The starting design was a nanobody set against a MoaD/ThiS family protein from the Terrabacteria group, with its CDR2 loop lying on a largely hydrophobic patch. Every structure and every change in binding here was calculated by a model, and none was measured.

The target sequence: MPTVYLPAPLRRLTGGASRVEVPPGTVADVLRALDERFPGMRAQLCDEDGSVRAFINVFVNGSEIRTLQGPQTPVGESDEVSIIPAMAGGSTRRSLCP

The starting nanobody: QVQLQQSGGGLVQAGGSLRLSCAASGRTDSILTNGWFRQAPGKEREFVGGIYLIWDYITYADSVRGRFTISRDDAKATVYLQMNSLKPEDTAVYYCATLIAIRGSGGSDFRYIWGQGTQVTVSS

Backbone model:
């Protein structure tokens, strides 16, 4: 199962866990599985139209999905998905190029 | 649609304190985050800390945690960086940054807006 890393403000929804396992699929499938398992997660991660909130970056194996296939980016059995708030991800170069 | 004006900064002795301000004007209701960055001579710009408004969450880089405090005055659309126990290695140009949401420009449109920068110099 792929592993999803969650930032600190979302861990109250997982009972404190920083990493959780979900079924493989697309990023959209992963986010849906997170909300099914942890009610309220969709409201934290997505806007009303269902898109990922602009201040959230989603990475698959260290690659930000906006540079890949976006919500349709495939997530395999051994992949790592990271949900990281913008700016706090370390590198200022990524913050300068939206 | 959003402009940032920084104030504060200057020269201070080690162990001292400074407070930086970053005032936003324009469509301030589009602001999603406020962040502080700094850049020392010959170094890459680094994250200092930030406020995530929707999550009501504030985080700091490890190098400043416990010494720096970020706060926001929502009525004035102004974010502050209170810097205490300053060290010479805190010497840098400090930038505020804001992530804003853009509607009507296409799906995941957003922009980073940067302040002009302010020099902080900490003498030993």
């Amino acid at each position: 199962m792929p592993t999803v890393y969650l930032p600190a403000p979302l861990r109250r929804l997982t009972g404190g866990a920083s990493r959780v396992e979900v079924p493989p699929g697309t990023v959209a499938d992963v986010l849906r599985a997170l909300d099914e398992r942890f009610p309220g997660m969709r409201a934290q991660l997505c806007d009303e139209d269902g898109s990922v909130r602009a201040f959230i970056n989603v990475f698959v194996n260290g690659s930000e999905i906006r540079t890949l296939q976006g919500p349709q980016t495939p997530v395999g059995e051994s992949d790592e998905v990271s949900i990281i708030p913008a700016m706090a991800g370390g590198s200022t170069r990524r913050s300068l190029c939206p | 649609q959003v402009q940032l004006q920084q104030s504060g900064g200057g020269l201070v002795q080690a162990g001292g304190s400074l407070r930086l301000s970053c005032a936003a004007s324009g469509r301030t209701d589009s602001i999603l985050t406020n962040g502080w960055f700094r850049q020392a001579p010959g170094k890459e710009r680094e994250f200092v800390g930030g406020i995530y408004l929707i999550w009501d969450y504030i985080t700091y880089a490890d190098s400043v945690r416990g010494r720096f405090t970020i706060s926001r005055d929502d009525a004035k659309a102004t974010v502050y960086l209170q810097m205490n126990s300053l060290k010479p290695e805190d010497t840098a140009v400090y930038y505020c940054a804001t992530l804003i949401a853009i509607r009507g420009s296409g799906g995941s449109d957003f922009r980073y807006i940067w302040g002009q920068g302010t020099q902080v110099t900490v003498s030993s």

Residues are numbered sequentially along each chain, without an antibody scheme. The binder's Tyr52, Ile54, Trp55 and Tyr57 covered the patch around target Pro9, Phe55 and Pro85. CDR1 and CDR3 also reached target Phe55, while framework residues met target Met87. Each mutant was compared with its parent, the best design up to that point.

The first mutant changed binder Tyr57 to Gln, removing a CDR2 ring that rested on target Ala8 and Pro9. Predicted binding was greatly reduced, and the model could not place the nanobody with confidence. Aromatic rings stack well on proline, and a flexible amide was probably a poor substitute.

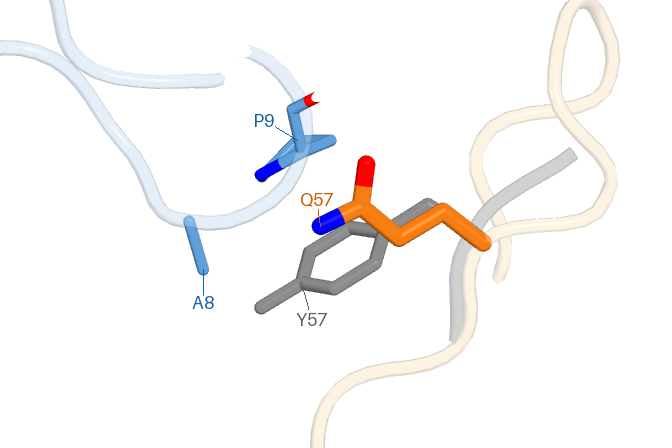
Binder Tyr57 to Gln is overlaid on the parent's pose, with the old side chain gray, the new one orange and target Ala8 and Pro9 blue. The close-ups each come from a single predicted structure, whose polar contacts are dashed; the discussion ignores those that don't recur across predictions.

Next came binder Thr33 to Asn, Ile54 to Leu and Asp109 to Thr. Thr33 had touched target Phe55, Ile54 had touched target Arg53 and Phe55, and Asp109 had no regular partner. This mutant came out far behind in the prediction, with no reliable pose. Packing around target Phe55 may have suffered, though no single replacement could be blamed.

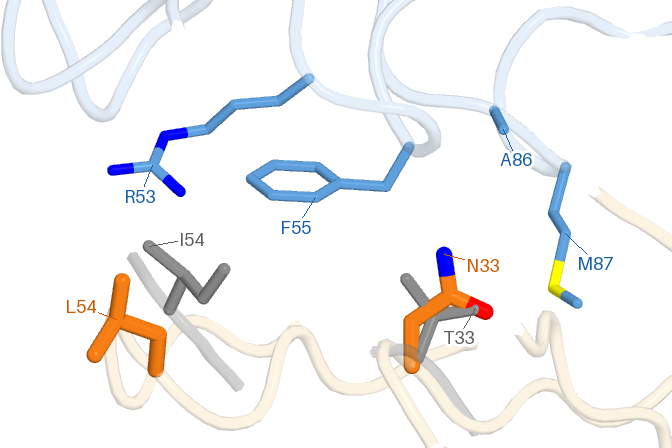
Binder Ile54 to Leu and Thr33 to Asn are overlaid near target Arg53, Phe55 and Met87.

Another mutant combined binder Tyr52 to Leu, Trp55 to Leu and Leu99 to His. Tyr52 had lain on target Pro85 and Ala86, Trp55 had sat among target Pro9, Leu10 and Ile56, and Leu99 had met target Phe55. The predicted effect was strongly negative, and the placement became uncertain. Losing two central rings along with their hydrogen bonds was a plausible cause.

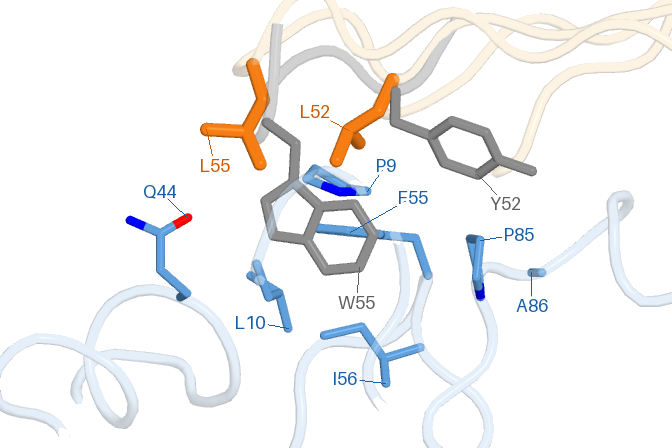
Binder Trp55 to Leu and Tyr52 to Leu are overlaid near target Pro9, Phe55 and Pro85.

Binder Trp55 to Ile was then tried alone. The tryptophan had touched target Pro7, Pro9, Leu10, Phe55, Ile56 and Pro85, and hydrogen-bonded to the backbone of target Gln44. By the model, the mutant was much less likely to bind, and no convincing complex emerged. Hydrophobicity alone seemed insufficient, since isoleucine has neither the breadth of an indole nor its hydrogen-bond donor.

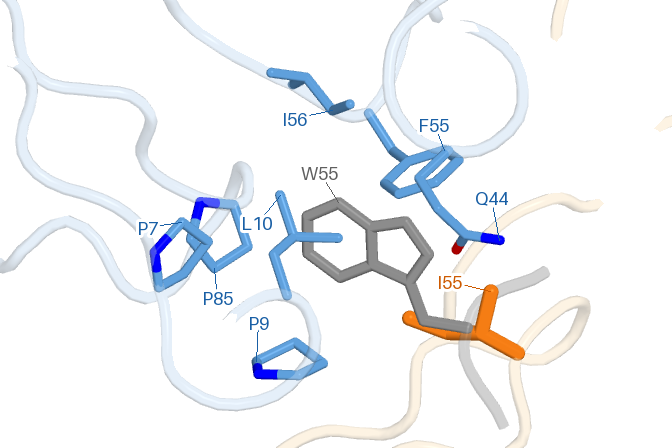
Binder Trp55 to Ile is overlaid among target Pro9, Leu10, Gln44, Phe55 and Pro85.

Binder Thr59 to Met lengthened a CDR2 side chain that only grazed target Ala88. Predicted binding was essentially unchanged, and the parent stayed. Methionine brushed target Pro85 and Ala88, while binder Tyr52 and Tyr57 lost their packing on target Ala86 and Ala8, respectively. The position was probably too peripheral to offer much.

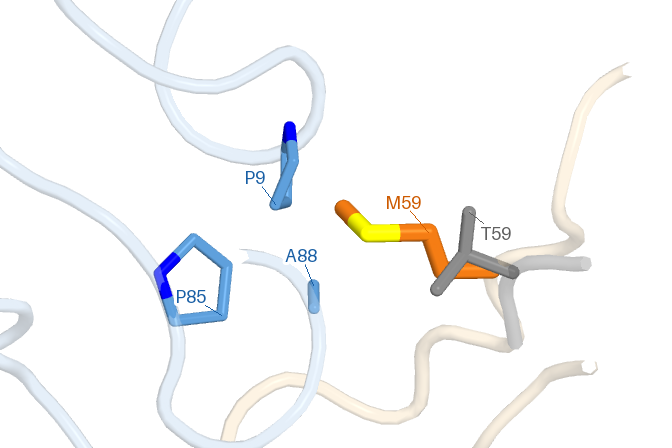
Binder Thr59 to Met is shown near target Pro9, Pro85 and Ala88.

The following mutant carried binder Gly35 to Gln, Tyr57 to Arg and Leu99 to Val. Gly35 had just reached target Met87, Tyr57 had covered target Ala8 and Pro9, and Leu99 had leaned on target Phe55. The combination was expected to reduce affinity sharply and gave no dependable pose. Removing the ring at 57 was again a suspect, though the other replacements may have contributed.

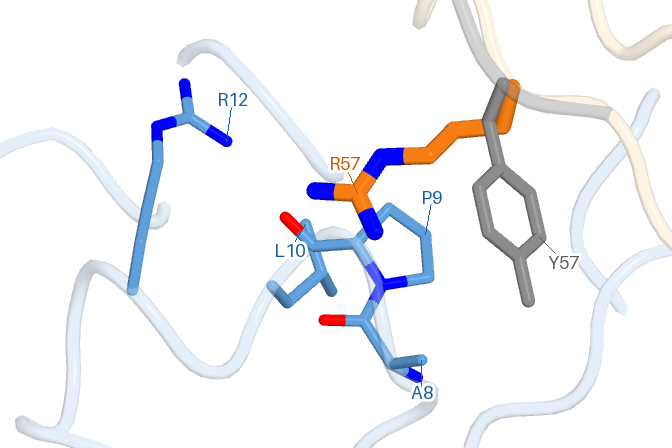
Binder Tyr57 to Arg is overlaid beside target Ala8, Pro9 and Arg12.

Binder Thr33 to Ile, Gly35 to Phe and Tyr112 to Arg came together. Thr33 had contacted target Phe55, and the other two had met target Met87, the glycine only faintly. Predicted binding fell steeply, leaving the orientation unresolved. Added bulk in CDR1 or a charge beside the methionine could each have been responsible.

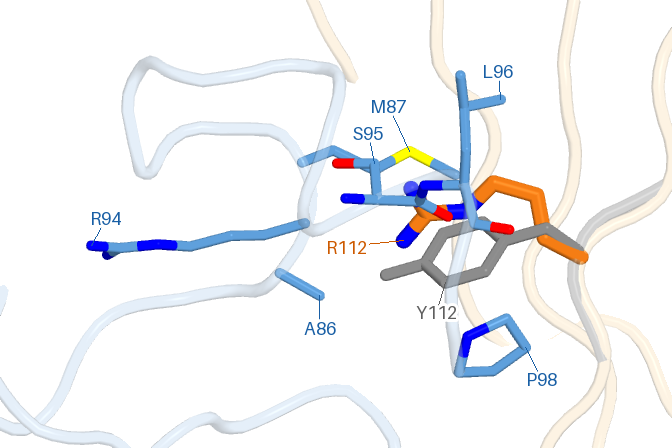
Binder Tyr112 to Arg is overlaid near target Ala86, Met87 and Arg94.

Then came binder Tyr52 to Gln by itself. This tyrosine had lain against target Pro85 and Ala86 and hydrogen-bonded to the backbone of target Ala86 and Ala88. The predicted effect was large and negative, with no trustworthy placement. Glutamine can also form hydrogen bonds, so the ring's packing and the reach of its hydroxyl were probably what mattered.

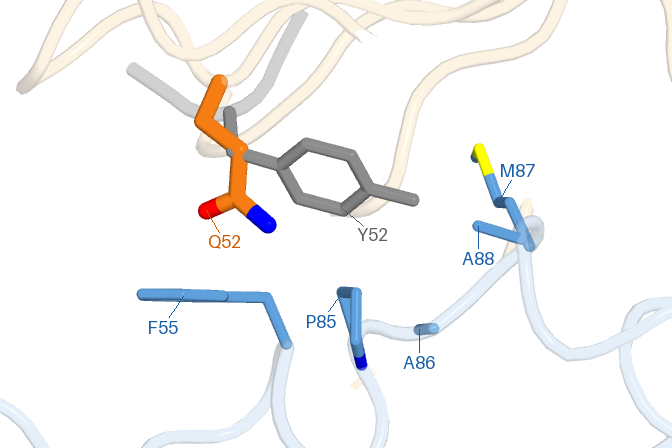
Binder Tyr52 to Gln is overlaid near target Phe55, Pro85, Ala86 and Ala88.

The next mutant joined binder Asn34 to Thr in CDR1 with Phe110 to Ala and Tyr112 to His in CDR3. Asn34 had no consistent contact, Phe110 had touched target Ala54 and Arg66, and Tyr112 had touched target Met87. Predicted binding was improved, and this became the parent.

The nanobody shifted. Its Ala110 still met target Ala54, Thr34 grazed target Met87 and Ala88, and His112 sat on target Ala88 with a hydrogen bond to the backbone of target Gly89. Binder Tyr52 gained target Phe55 and Met87 but lost its bond to target Ala86, while binder Trp55 added a hydrogen bond to target Gln44. Smaller CDR3 side chains may have let the loops settle closer, although the credit belonged to the set.

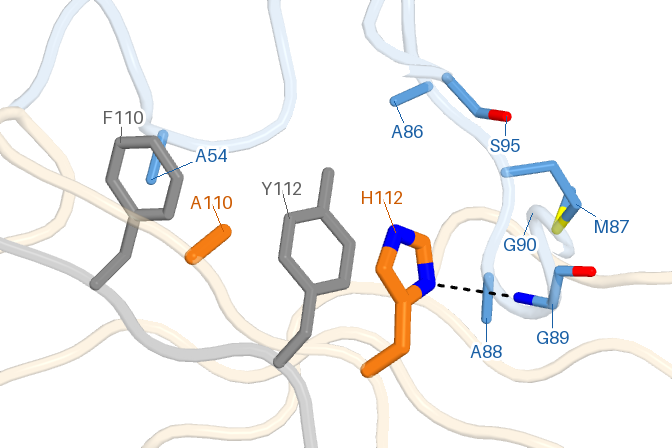
Binder Tyr112 to His and Phe110 to Ala are shown with target Ala54, Ala88 and Gly89.

On that parent came binder Tyr57 to Phe, Gly106 to Gln and Ser108 to Trp. Tyr57 had rested on target Pro9, Gly106 had no lasting contact, and Ser108 had skimmed target Arg66. The mutant was far less likely to bind, by the model, and its pose was doubtful. Phenylalanine preserved the ring, so crowding or stiffening of CDR3 seemed the likelier explanation.

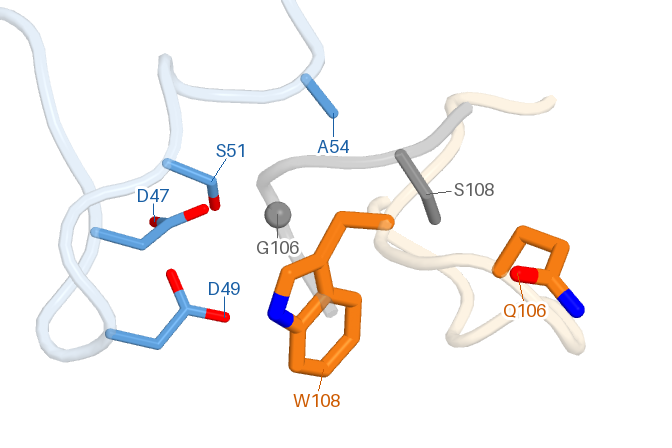
Binder Ser108 to Trp and Gly106 to Gln are shown near target Asp47, Asp49 and Ala54.

Binder Gly50 to Trp and Ile51 to Phe enlarged two CDR2 residues that had only light contact with target Met87. The pair came out behind in the prediction. Trp50 lay against target Met87 and Ala88, but Phe51 found no stable partner, and binder Tyr52 and Leu99 lost target Met87 and Ala88, respectively. The large rings may have displaced better packing than they supplied.

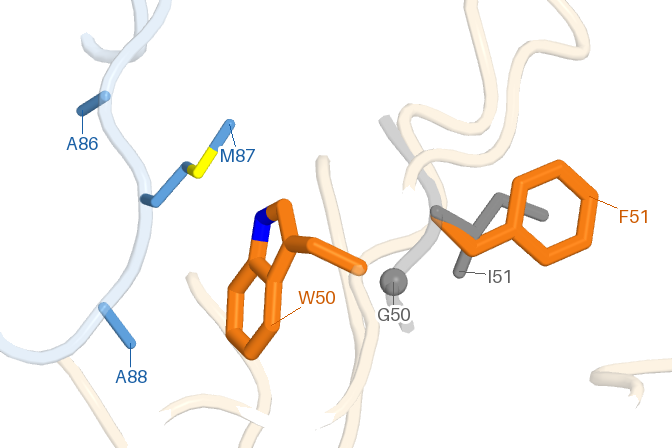
Binder Gly50 to Trp and Ile51 to Phe are shown beside target Ala86, Met87 and Ala88.

Binder Trp55 to Ala was paired with Gly107 to Met. The tryptophan had filled its hydrophobic site and bonded to target Gln44, while the glycine had brushed target Ser51, Val52 and Ala54. Predicted binding was heavily reduced, and the model settled on no clear arrangement. Emptying the tryptophan's site was probably enough, given the earlier isoleucine result.

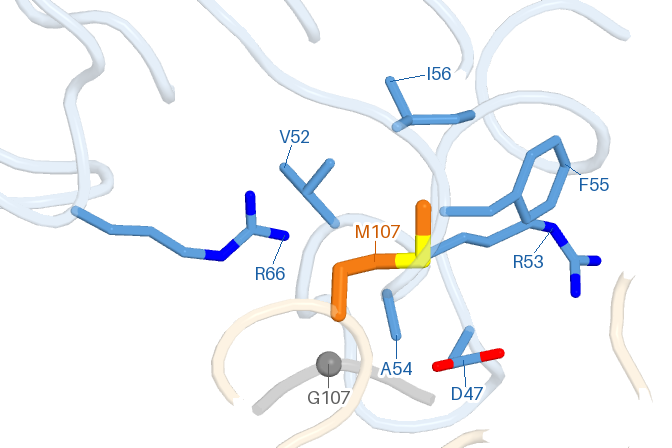
Binder Gly107 to Met is overlaid near target Asp47, Val52 and Ala54.

Binder Ile54 to Leu returned on its own. In this parent, the isoleucine rested only on target Arg53. The replacement was expected to enhance affinity and was carried forward. Leucine touched both target Arg53 and Phe55, although binder Trp55 lost its bond to the backbone of target Gln44. Moving the branch outward apparently helped it reach the ring. This cast suspicion on Thr33 to Asn in the second mutant, though the parent had since changed.

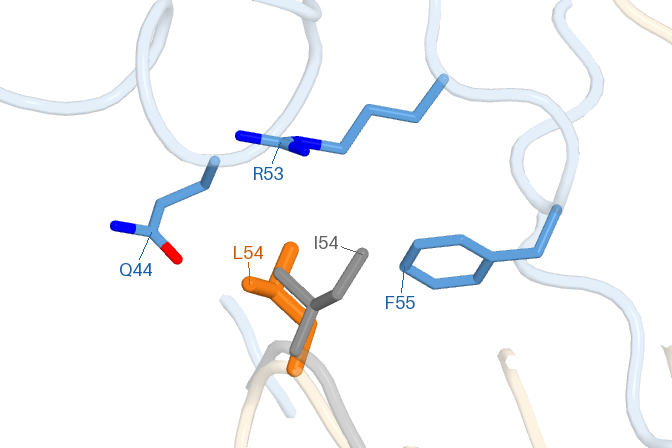
Binder Ile54 to Leu is shown with target Gln44, Arg53 and Phe55.

The next set was binder Tyr52 to His, Asp109 to His and Ala110 to Ser. Tyr52 had touched target Pro9, Phe55, Pro85 and Met87, bonding to the Pro85 backbone. Asp109 had formed a salt bridge with target Arg94, and Ala110 had grazed target Ala54 and Arg94. The prediction put this mutant far behind, without a credible pose. Histidine was perhaps too short and polar to stand in for Tyr52, but it was not tested alone.

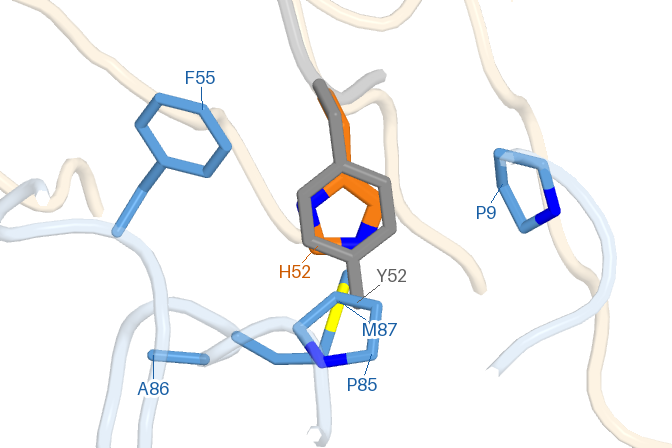
Binder Tyr52 to His is shown among target Pro9, Phe55, Pro85 and Met87.

Binder Ala101 to Arg and Asp109 to Thr then altered the charge of CDR3. Ala101 had been in slight contact with target Ala54, and Asp109 had paired with target Arg94. The predicted effect was positive, giving a new parent. Arg101 formed a salt bridge with target Asp47, Thr109 grazed target Ala54, and binder Ala110 packed against that same alanine. A more positive loop probably suited this acidic stretch of the target, though the two replacements were not separated.

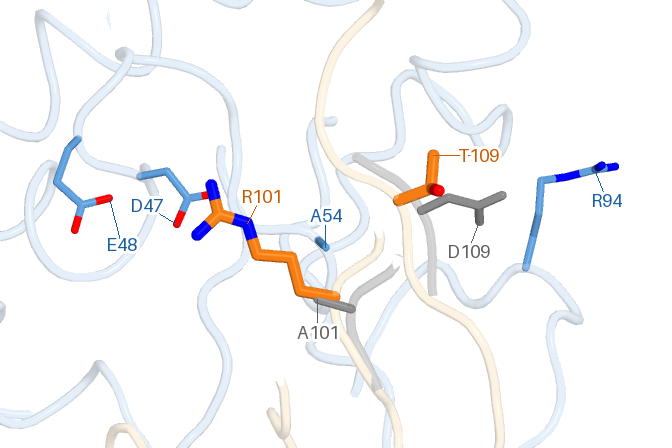
Binder Asp109 to Thr and Ala101 to Arg are shown with target Asp47, Ala54 and Arg94.

Binder Ser108 to Asn changed a CDR3 residue that lightly touched target Asp47 and Ala54. Predicted binding stayed about level, so the serine remained. Asparagine lay on target Ala54 and made hydrogen bonds with target Asp47, Val52 and Arg66. The new contacts did not explain the outcome, unless giving up water cost about as much as they returned.

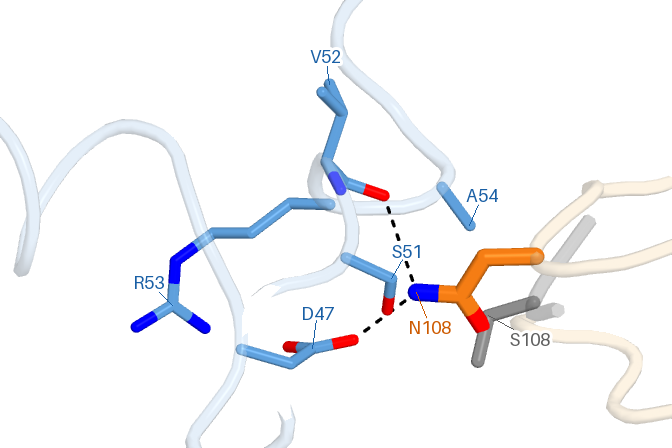
Binder Ser108 to Asn is shown near target Asp47, Val52 and Ala54.

Another mutant brought together binder Gly50 to His, Tyr57 to Phe and Thr109 to Val. Gly50 had skimmed target Met87, Tyr57 had covered target Ala8 and Pro9, and Thr109 had skimmed target Ala54. The predicted effect was roughly neutral, and the parent was retained. Phe57 and Val109 kept the old contacts, suggesting that the hydroxyl at 57 was dispensable. His50 met target Met87 and bonded to the backbone of target Ala88, a gain perhaps offset as binder Thr33 lost target Met87 and binder Leu99 lost target Phe55.

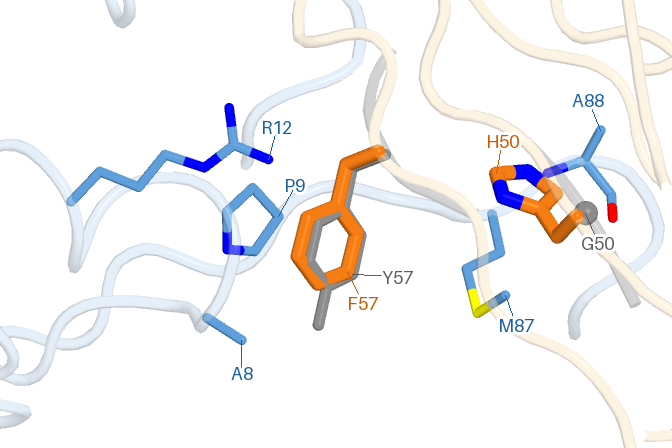
Binder Tyr57 to Phe and Gly50 to His are shown with target Ala8, Pro9, Met87 and Ala88.

Binder Thr34 to Asn and Thr109 to Asp restored two original residues. Thr34 had brushed target Met87 and Ala88, and Thr109 had brushed target Ala54. Predicted binding was reduced. Asn34 kept only target Met87, and Asp109 did not recover its salt bridge. Binder Thr33 lost target Phe55, and binder Leu99 lost target Ala86 and Ala88, so one or both threonines may have helped position their neighbors.

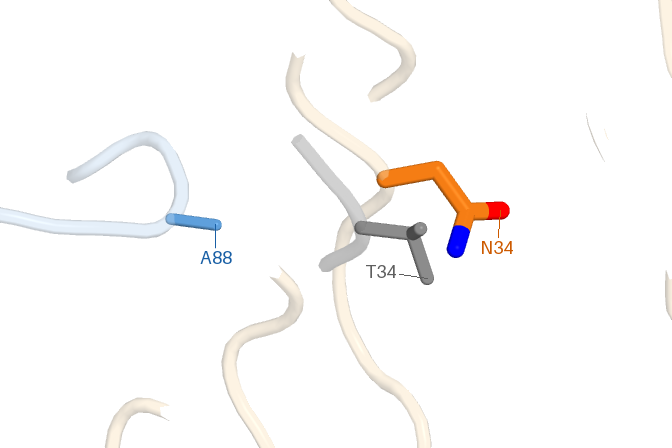
Binder Thr34 to Asn is shown near target Ala88.

Binder Tyr57 to Arg was also tried with Leu99 to Ala. The tyrosine had lain on target Ala8 and Pro9, and the leucine had spanned target Phe55, Ala86 and Ala88. By the model, this mutant was much less likely to bind, and it could not be placed reliably. Stripping two hydrophobic contacts at once was the probable cause, with their shares unknown.

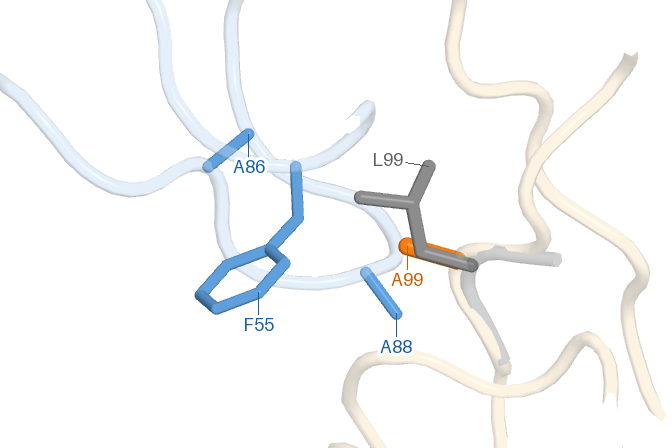
Binder Leu99 to Ala is overlaid near target Phe55, Ala86 and Ala88.

The best design overall therefore carried Asn34 to Thr, Ile54 to Leu, Ala101 to Arg, Asp109 to Thr, Phe110 to Ala and Tyr112 to His. It came out far ahead of the start in the prediction, with a confidently modelled interface.

Its sequence: QVQLQQSGGGLVQAGGSLRLSCAASGRTDSILTTGWFRQAPGKEREFVGGIYLLWDYITYADSVRGRFTISRDDAKATVYLQMNSLKPEDTAVYYCATLIRIRGSGGSTARHIWGQGTQVTVSS

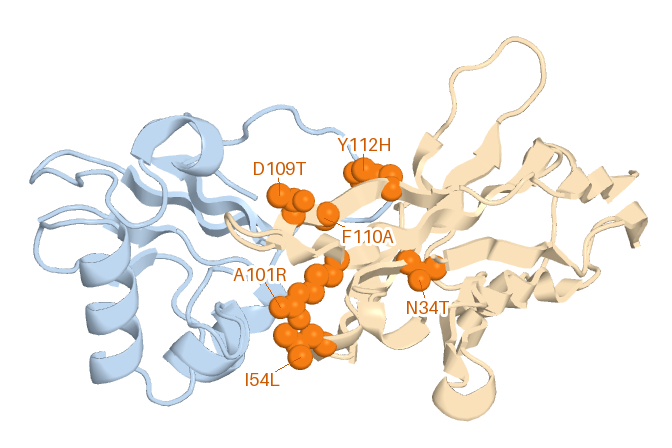
The final complex is shown with the target pale blue, the binder pale orange and the side chains that differ from the start as orange spheres.

For this target, the predictions favored an aromatic core in CDR2. That meant binder Trp55 among target Pro9, Leu10, Phe55, Ile56 and Pro85, binder Tyr52 against target Pro85 and Met87, and tyrosine or possibly phenylalanine at binder 57 over target Ala8 and Pro9. Around target Phe55 they preferred leucine at binder 54, and every mutant that replaced binder Thr33 or Leu99 did poorly, though always with other changes present.

Toward the edges, the model favored combinations that included binder Arg101 facing target Asp47, a small residue at binder 110 against target Ala54, binder His112 bonding to the backbone of target Gly89, and threonines at binder 34 and 109. The changes to avoid, on these predictions, were trading the core rings for smaller or more polar side chains and, less certainly, crowding binder positions 35, 50, 51 and 106 to 108 with large ones.